# Mutating a minibinder against a Wolbachia phage-related protein

The target is a phage-related protein from Wolbachia, and the sequence shown may represent a single domain.

Target sequence: MTIAEEVINALSKRLRELSVDATPEEIAYLAKTLESVAGKSTVLDIINMTDEKLKELLDAVTKHLNDLNTNKASSLSAITEAKEKSLEAIDTLKTSALGDLKTSAESHMSLLDTRKDTNIAEIESTGKEQLSALKGLVSDFEATFDPRVLKEV

The binding site is mostly helical, with hydrophobic side chains interspersed among polar and charged ones. The starting design is a 74-residue minibinder with three helices.

Starting binder sequence: SDAEIDELLKDPGVVRSLRRFLRRVRKQIRKYMRKRAAGEGDPEDVRNKLQFLTSLESLLVVLLKRAAAIKAAS

Modelled complex:
């Protein structure tokens, strides 16, 4: 008979003595629970002692599982809080980055408008200069054909 | 180990068996509470059995509460 079979048999006998009508499956699940917390050797020793010691084992295992549940809930709450703070930080960075991009795009549009105005002004100035030069050439040409200039001969 | 308990509680068949076990334990608690009220049997024996049954009930309730938490997390 294995140690696991010894624990199940001892627990089954003890539960019948305490007027608990349990199926073999229920006894096995209870035994597994007690063994997982306290160890097989400890459980077997206590089952064979007194009703008070068995009750103490049940109470200790129950306390352990309650503490475990509380610790899990606290850990889950901490993880949830950290996630929420991370999402807030990400949203803040997103908003700031989009604001920066908008500002940069507006600056580039303004610079392009300024460059356009400057280029138009330069084209107009160059055109005026070329027109003035052309008027000068026409004037010189007309002076060349003046009858008083041509007579010198 | 605590991981072994959690693995056991993931099986819906185990959870159903534990619920049936809890119902039977509660039936026994009611039986001995009636005995105490009626003054039947040895008062110290009835008290001892009620104390044990209540401890067992508490353990089963904690296991089922843990099983529900595991299911909600999955």
């Amino acid at each position: 008979m294995t140690i696991a079979e010894e624990v199940i048999n001892a627990l089954s006998k003890r539960l019948r003595e305490l007027s608990v009508d349990a199926t073999p499956e229920e006894i096995a699940y209870l035994a597994k629970t007690l063994e997982s917390v306290a160890g097989k050797s400890t459980v077997l020793d206590i089952i064979n002692m007194t009703d008070e010691k068995l009750k103490e084992l049940l109470d200790a295992v129950t306390k352990h599982l309650n503490d475990l549940n509380t610790n899990k809930a606290s850990s889950l709450s901490a993880i949830t809080e950290a996630k929420e703070k991370s999402l807030e930080a990400i949203d803040t960075l997103k908003t700031s980055a989009l604001g920066d991009l908008k500002t940069s795009a507006e600056s580039h549009m303004s610079l392009l408008d300024t460059r356009k105005d400057t280029n138009i002004a330069e084209i107009e100035s160059t055109g005026k200069e070329q027109l003035s030069a052309l008027k000068g050439l026409v004037s010189d040409f007309e002076a060349t054909f003046d009858p008083r200039v041509l007579k010198e001969v | 180990s605590d991981a072994e308990i959690d693995e056991l509680l993931k099986d819906p068949g185990v959870v159903r068996s534990l619920r049936r076990f809890l119902r039977r334990v509660r039936k026994q608690i009611r039986k001995y509470m009636r005995k105490r009220a009626a003054g039947e049997g040895d008062p110290e024996d009835v008290r001892n059995k009620l104390q044990f049954l209540t401890s067992l009930e508490s353990l089963l309730v904690v296991l089922l509460k843990r099983a529900a938490a595991i299911k909600a997390a999955s």

One part of the site runs from target Leu15 to Val37 and includes a short loop. The other is a helical stretch from target Asp51 to Lys72.

All structures and binding effects described here are computed predictions, not measurements. Each round mutates the current lead, meaning the best design so far, and is judged against it.

## Helix 3 near target Leu18 and Leu58

Round 1. Is Lys49His likely to hurt the interaction with the target?

Prediction: No, it should help, and the variant becomes the current lead. Lysine and histidine both rest against target Leu18. Elsewhere, binder Gln28 gains packing with target Ser19, binder Leu56 loses target Val20, and binder Arg66 comes near the similarly charged target Lys72. A compact, mostly neutral ring may suit a leucine neighbor better than lysine does, but these mixed changes offer no clear explanation.

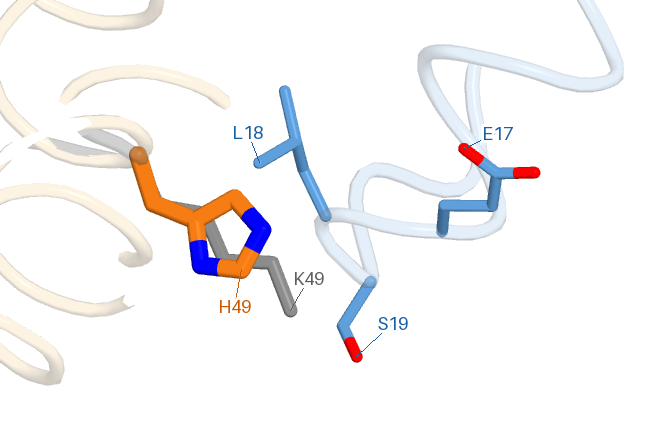
Lys49His beside target Glu17, Leu18 and Ser19, with the old side chain gray, the new one orange and target residues blue. In every panel, a dashed line is a polar contact in that particular model; some don't hold up in repeat predictions, and the text doesn't count them.

Round 2. Is the effect of Ser55Asp on affinity positive, negative, or null?

Prediction: Strongly negative in the model. Binder Ser55 lies against target Leu58 and hydrogen-bonds to target Asp59. Aspartate gives up both interactions, leans on target Lys55 and puts a negative charge near that of Asp59. Binder Phe52 also loses contact with Lys55. Losing the small serine's fit probably costs something, and repulsion may add to it.

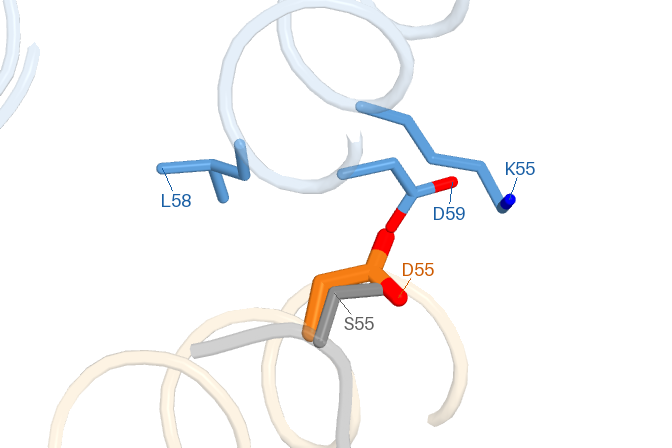
Ser55Asp with target Lys55, Leu58 and Asp59.

Round 3. Is binding to the target preserved in the Phe52Met variant?

Prediction: Yes, predicted binding is essentially preserved, and the current lead stays. Phenylalanine touches target Leu18, Leu54, Lys55 and Leu58. Methionine keeps Leu18 and Lys55, leaves the others and reaches target Asp51. A flexible hydrophobic chain appears able to stand in for the ring.

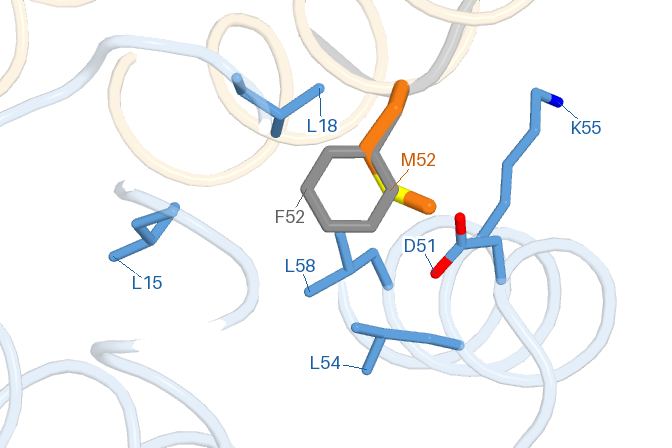
Phe52Met among target Leu15, Leu18, Asp51, Leu54, Lys55 and Leu58.

Round 4. Does Phe52Gln help or hurt?

Prediction: It is expected to hurt badly. The variant cannot be placed reliably on the target, so its contacts are unknown. Glutamine is about as long as the tolerated methionine, which suggests that polarity is the problem: an amide would find few hydrogen-bond partners among the target leucines.

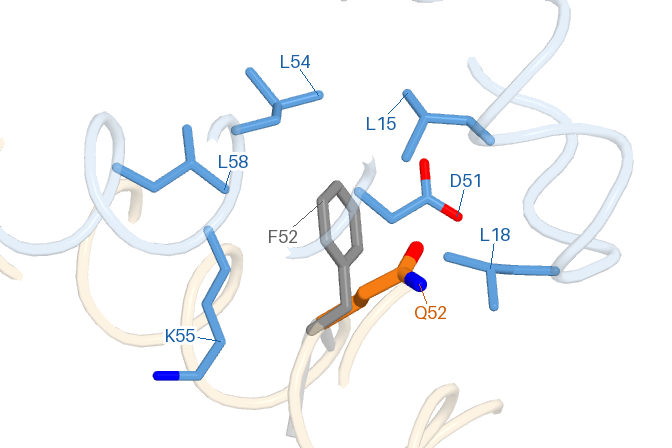
Phe52Gln overlaid on the current lead's pose, near target Leu18, Leu54, Lys55 and Leu58.

## Helices 1 and 2 along target Tyr29 and the loop

Round 5. Is Asp2Asn/Leu8Lys/Gln28Trp likely to weaken the interaction?

Prediction: Yes, it likely weakens it greatly, and no dependable complex emerges. In the current lead, Asp2 hydrogen-bonds to target His64 and touches target Leu68, Leu8 lies against target Tyr29 and Lys32, and Gln28 meets target Ser19 and Val20. A lysine could repel Lys32, and tryptophan could crowd the loop, but the three effects cannot be separated.

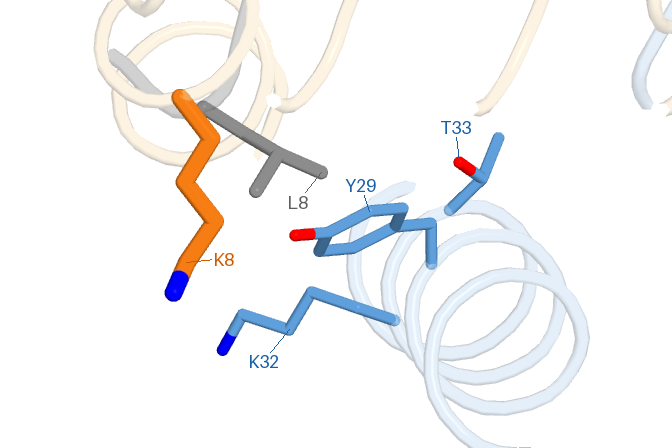
Leu8Lys overlaid on the current lead's pose, beside target Tyr29, Lys32 and Thr33.

## Around target Lys55 and Asp59

Round 6. Is the effect of Ser55Gln on affinity positive, negative, or null?

Prediction: Negative, with a large computed loss and no trustworthy placement of the binder. Glutamine is neutral, so charge repulsion cannot be the whole story at this position. Its longer chain may not fit where serine meets target Leu58 and Asp59.

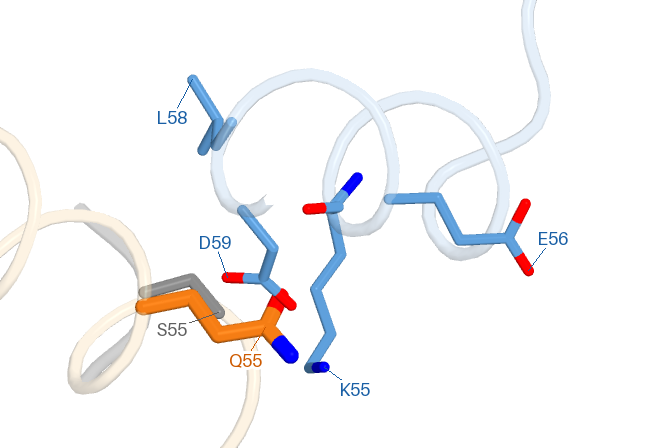
Ser55Gln overlaid on the current lead's pose, with target Lys55, Glu56, Leu58 and Asp59.

Round 7. Is binding preserved in the Ser55Asn variant?

Prediction: No, modelled binding is sharply reduced, and the bound arrangement is again uncertain. Even this shorter amide cannot replace serine. Taken with aspartate and glutamine, it suggests that position 55 needs a very small side chain, with serine's hydroxyl well placed for target Asp59.

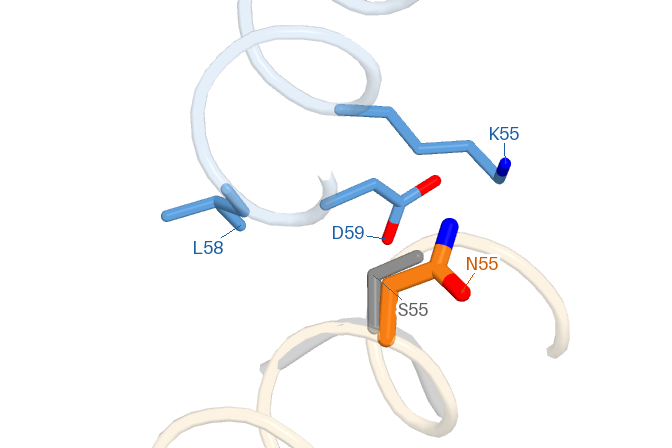
Ser55Asn overlaid on the current lead's pose, with target Lys55, Leu58 and Asp59.

Round 8. Does Gln28Tyr/His49Lys/Gln51Phe help or hurt?

Prediction: It hurts in the model, and the binder sits differently. Binder residue 28 moves from target Ser19 and Val20 to Leu54. Binder residue 49 leaves target Leu18 for Leu58 and a salt bridge with Asp59. Where binder Gln51 touches target Lys55, phenylalanine instead lodges among target Leu15, Ala22, Glu26, Ile27, Leu30 and Leu65. Attractive new contacts can thus belong to a poorer overall arrangement, though no single mutation can be blamed here.

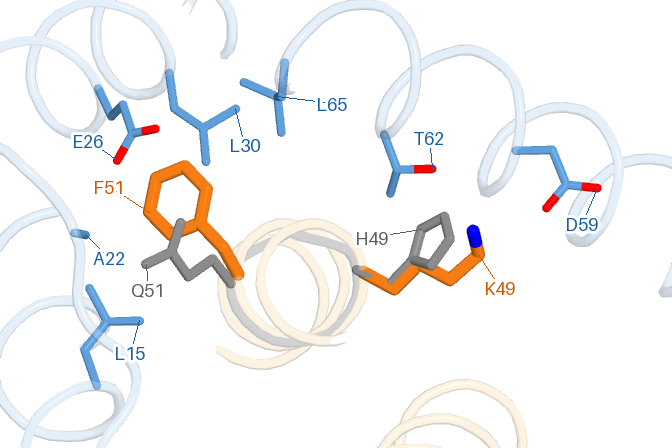
Gln51Phe and His49Lys with the old binder overlaid on the new pose, near target Leu15, Ala22, Glu26, Leu30, Asp59 and Leu65.

## From target Ser36 to the hydrophobic center

Round 9. Is Ser1Asp likely to hurt the interaction?

Prediction: No, the interaction probably stays about the same, and the current lead keeps serine. Either residue at the binder's N-terminus forms a backbone-to-backbone hydrogen bond with target Ser36. That bond uses no side-chain atoms, which may explain the tolerance.

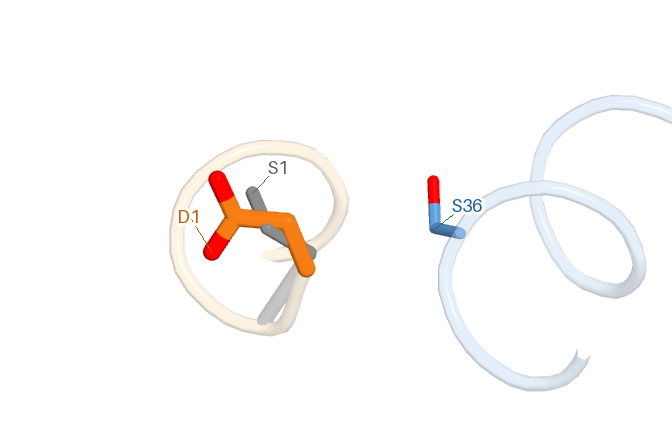
Ser1Asp next to target Ser36.

Round 10. Is the effect of Glu4Asp/Leu56Met/Leu59Arg on affinity positive, negative, or null?

Prediction: Strongly negative for computed affinity, with no reliable structure to inspect. In the current lead, Glu4 on helix 1 hydrogen-bonds to target Ser36. On helix 3, Leu56 touches target Leu30, and Leu59 touches target Val61 and Thr62. Burying arginine's charge there is a plausible cost, as is aspartate's shorter reach, but neither is tested alone.

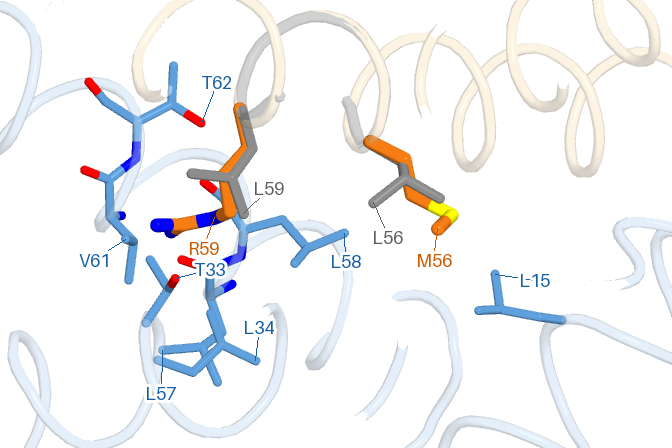
Leu59Arg and Leu56Met overlaid on the current lead's pose, near target Leu15, Thr33, Leu58, Val61 and Thr62.

Round 11. Is binding preserved with Leu8Trp/Leu56Pro/Leu63Ile?

Prediction: No, it is expected to fall steeply, and the binder finds no well-defined position. The original leucines contact target Tyr29 and Lys32 (from position 8), Leu30 (from 56), and Thr33 and Leu65 (from 63). Proline lacks the backbone hydrogen needed within a helix and may distort helix 3. The bulky tryptophan or the differently branched isoleucine could also contribute.

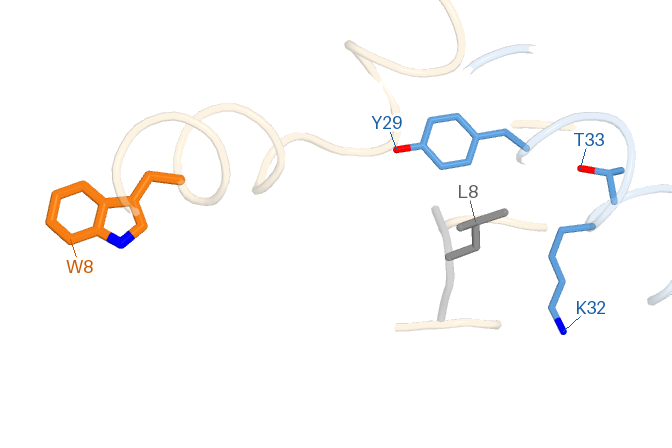
Leu8Trp overlaid on the current lead's pose, beside target Tyr29, Lys32 and Thr33.

Round 12. Does Glu4Arg help or hurt?

Prediction: It should hurt a great deal. Glutamate's hydrogen bond to target Ser36 disappears, and arginine finds no lasting partner. Binder Ser1 gains a backbone hydrogen bond with Ser36, but binder Asp2, Leu8 and Phe21 lose their interactions with target His64, Lys32 and Leu30, respectively. Reversing the charge near Lys32 may unsettle helix 1, with effects that spread to helix 2.

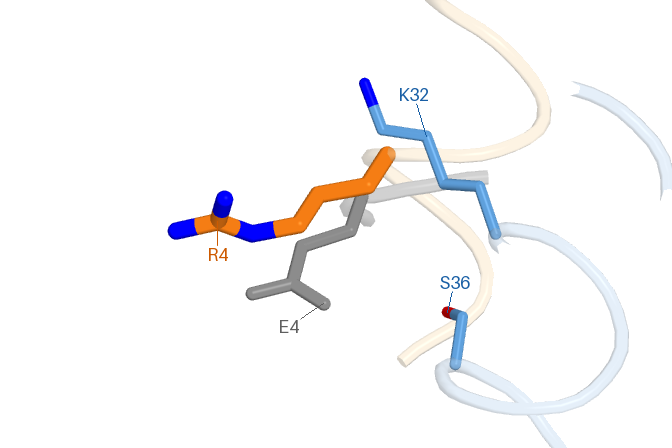
Glu4Arg with target Lys32 and Ser36.

Round 13. Is His49Gln/Leu59Trp/Leu63Glu likely to damage the interaction?

Prediction: Yes, the predicted damage is severe, and the new contacts cannot be established. All three positions lie on helix 3, where His49 meets target Leu18, Leu59 meets target Val61 and Thr62, and Leu63 meets target Thr33 and Leu65. Tryptophan may be too large and glutamate too costly to bury, although their individual shares are unknown.

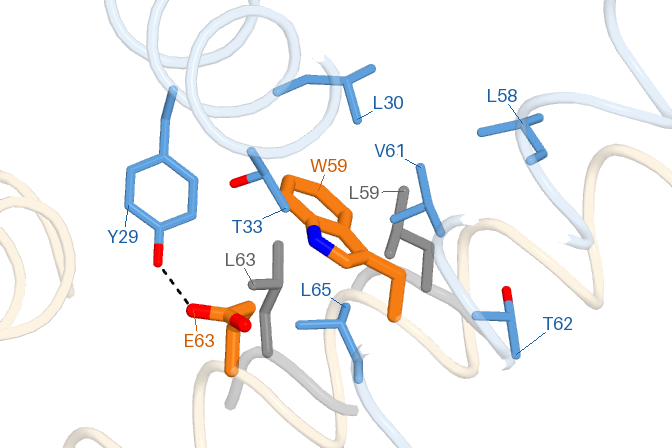
Leu59Trp and Leu63Glu among target Tyr29, Leu30, Thr33, Leu58, Val61, Thr62 and Leu65.

## Along the target helix from Asp51 to Asn66

Round 14. Is the effect of Leu8Met/Phe52Met/Val62Ser on affinity positive, negative, or null?

Prediction: Positive in the model, so this variant, which retains His49, becomes the current lead. Binder Met8 keeps leucine's contacts with target Tyr29 and Lys32. Binder Met52 keeps target Leu18, Leu54 and Lys55 while trading Leu58 for Asp51. At binder position 62, valine touches target Thr62, Leu65 and Asn66, whereas serine stays against Leu65 and hydrogen-bonds to Asn66. Binder Leu59 also leaves target Thr62 and gains Leu30 and Leu58.

The pairing of hydroxyl with amide and the added leucine packing are plausible sources of the gain. Phe52Met alone makes little difference in round 3, which points to the other mutations or to the combination.

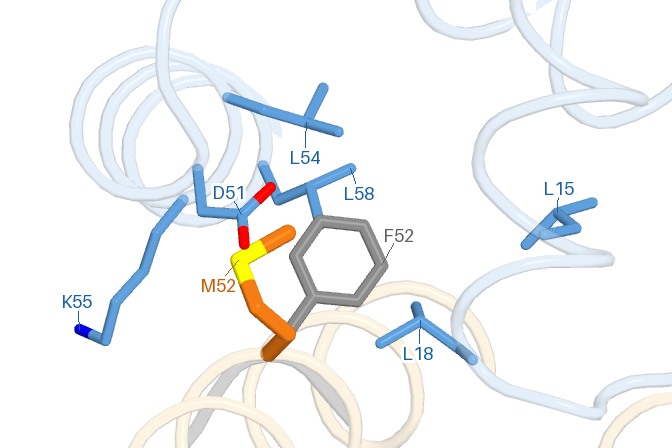
Phe52Met surrounded by target Leu15, Leu18, Asp51, Leu54, Lys55 and Leu58.

Round 15. Is binding preserved when Ser55Asp is made in this new lead?

Prediction: No, computed binding is greatly reduced. This time aspartate retains serine's contact with target Leu58, and it both touches target Lys55 and forms a salt bridge with it. It still replaces the hydrogen bond to target Asp59 with a close pair of negative charges, and the salt bridge apparently cannot compensate.

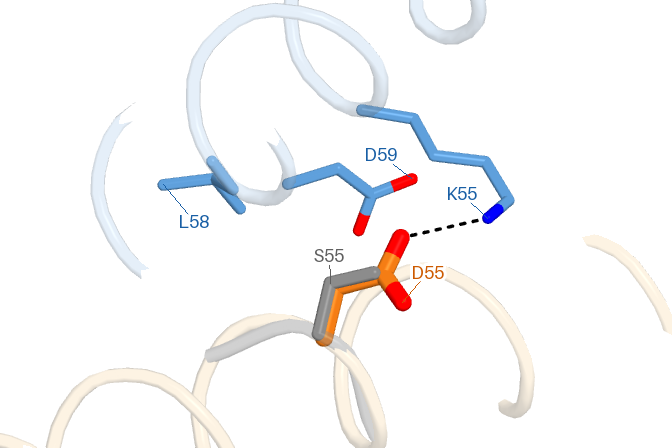
Ser55Asp facing target Lys55, Leu58 and Asp59.

Round 16. Does Lys35Met/Gln51Ser/Ser55Asp help or hurt?

Prediction: It is expected to hurt severely. Binder residue 35, on helix 2, has no persistent target contact in either form. Binder residue 51 switches from packing against target Lys55 to hydrogen-bonding with it. Binder Asp55 again pairs with Lys55 and touches target Leu58 while sitting near target Asp59. Given round 15, Ser55Asp is probably enough to explain the loss, and the other mutations do not rescue it.

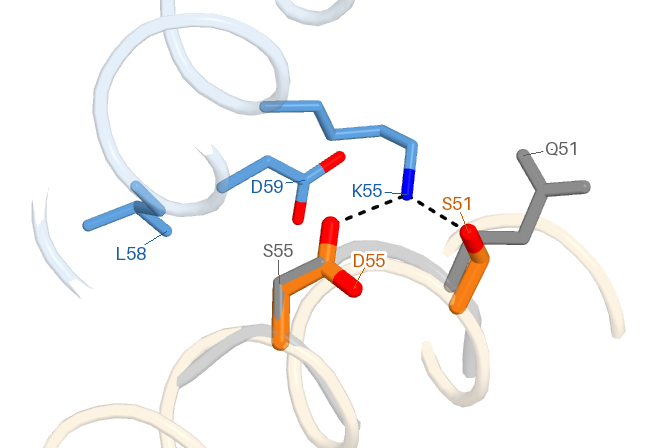
Ser55Asp and Gln51Ser with target Lys55, Leu58 and Asp59.

## Helix 2 against target Glu26 and Tyr29

Round 17. Is Phe21Leu/Arg24Met/Leu53Met likely to hurt the interaction?

Prediction: Yes, it likely hurts a great deal, leaving the binder's placement unresolved. In the current lead, Phe21 nestles among target Val20, Ala22, Glu26 and Leu30. Binder Arg24 forms a salt bridge with Glu26 and a hydrogen bond to the backbone of target Asp21, while binder Leu53 on helix 3 touches target Leu18. Methionine cannot reproduce arginine's polar bonds, and leucine may underfill the ring's space, but this round isolates neither effect.

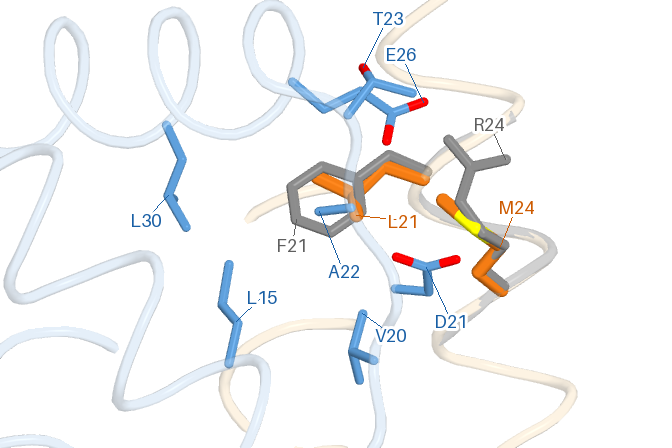
Phe21Leu and Arg24Met overlaid on the current lead's pose, near target Val20, Asp21, Ala22, Glu26 and Leu30.

Round 18. Is the effect of the binder mutation Leu18Tyr on affinity positive, negative, or null?

Prediction: Negative in the model, so the current lead stays. The leucine only grazes target Tyr29. Tyrosine packs against that residue and hydrogen-bonds to its backbone and to target Thr33, while binder Arg20 gains a salt bridge with target Glu26. However, binder Met8 shifts from Tyr29 to Thr33. That displacement, or the cost of removing water from the new hydroxyl, may outweigh the gains, but the contacts alone do not settle it.

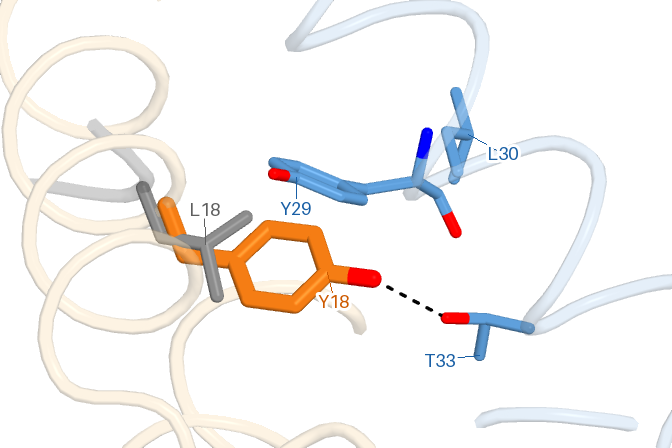
Binder Leu18Tyr beside target Tyr29, Leu30 and Thr33.

## The whole interface

The best design overall comes from round 14 and carries Leu8Met/Lys49His/Phe52Met/Val62Ser. It is predicted to bind far better than the starting design, and its interface is modelled with confidence.

Final binder sequence: SDAEIDEMLKDPGVVRSLRRFLRRVRKQIRKYMRKRAAGEGDPEDVRNHLQMLTSLESLLVSLLKRAAAIKAAS

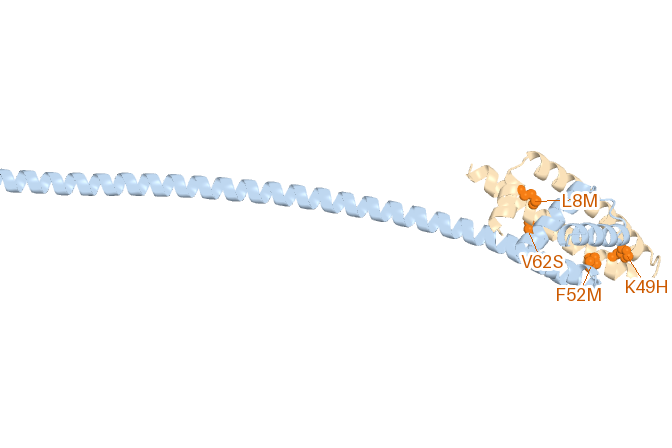
The final complex, with the target pale blue, the binder pale orange and the side chains that differ from the start shown as orange spheres.

The predictions favor a largely hydrophobic face on binder helix 3. Position 52 accepts phenylalanine or methionine against target Leu18 and Leu54. Leucines at 56, 59 and 63 cover target Leu30, Thr33, Leu58, Val61 and Leu65, although they are only ever mutated in groups. Within this face, the clearest preference is for a small serine at 55, bonded to target Asp59. Histidine is favored over lysine at 49, and serine at 62, facing target Asn66, is favored in combination with methionines at 8 and 52.

On helix 1, the predictions favor glutamate at 4 for target Ser36, and the better designs have leucine or methionine at 8 for target Tyr29 and Lys32. Position 1 acts through its backbone and accepts serine or aspartate. On helix 2, the better designs retain aromatic Phe21 beside the target loop and positively charged Arg24 opposite target Glu26.

The predictions argue against aspartate, asparagine or glutamine at binder position 55, glutamine at 52, arginine at 4 and tyrosine at 18. With less certainty, they also discourage putting charges, tryptophan or proline in place of the interface leucines.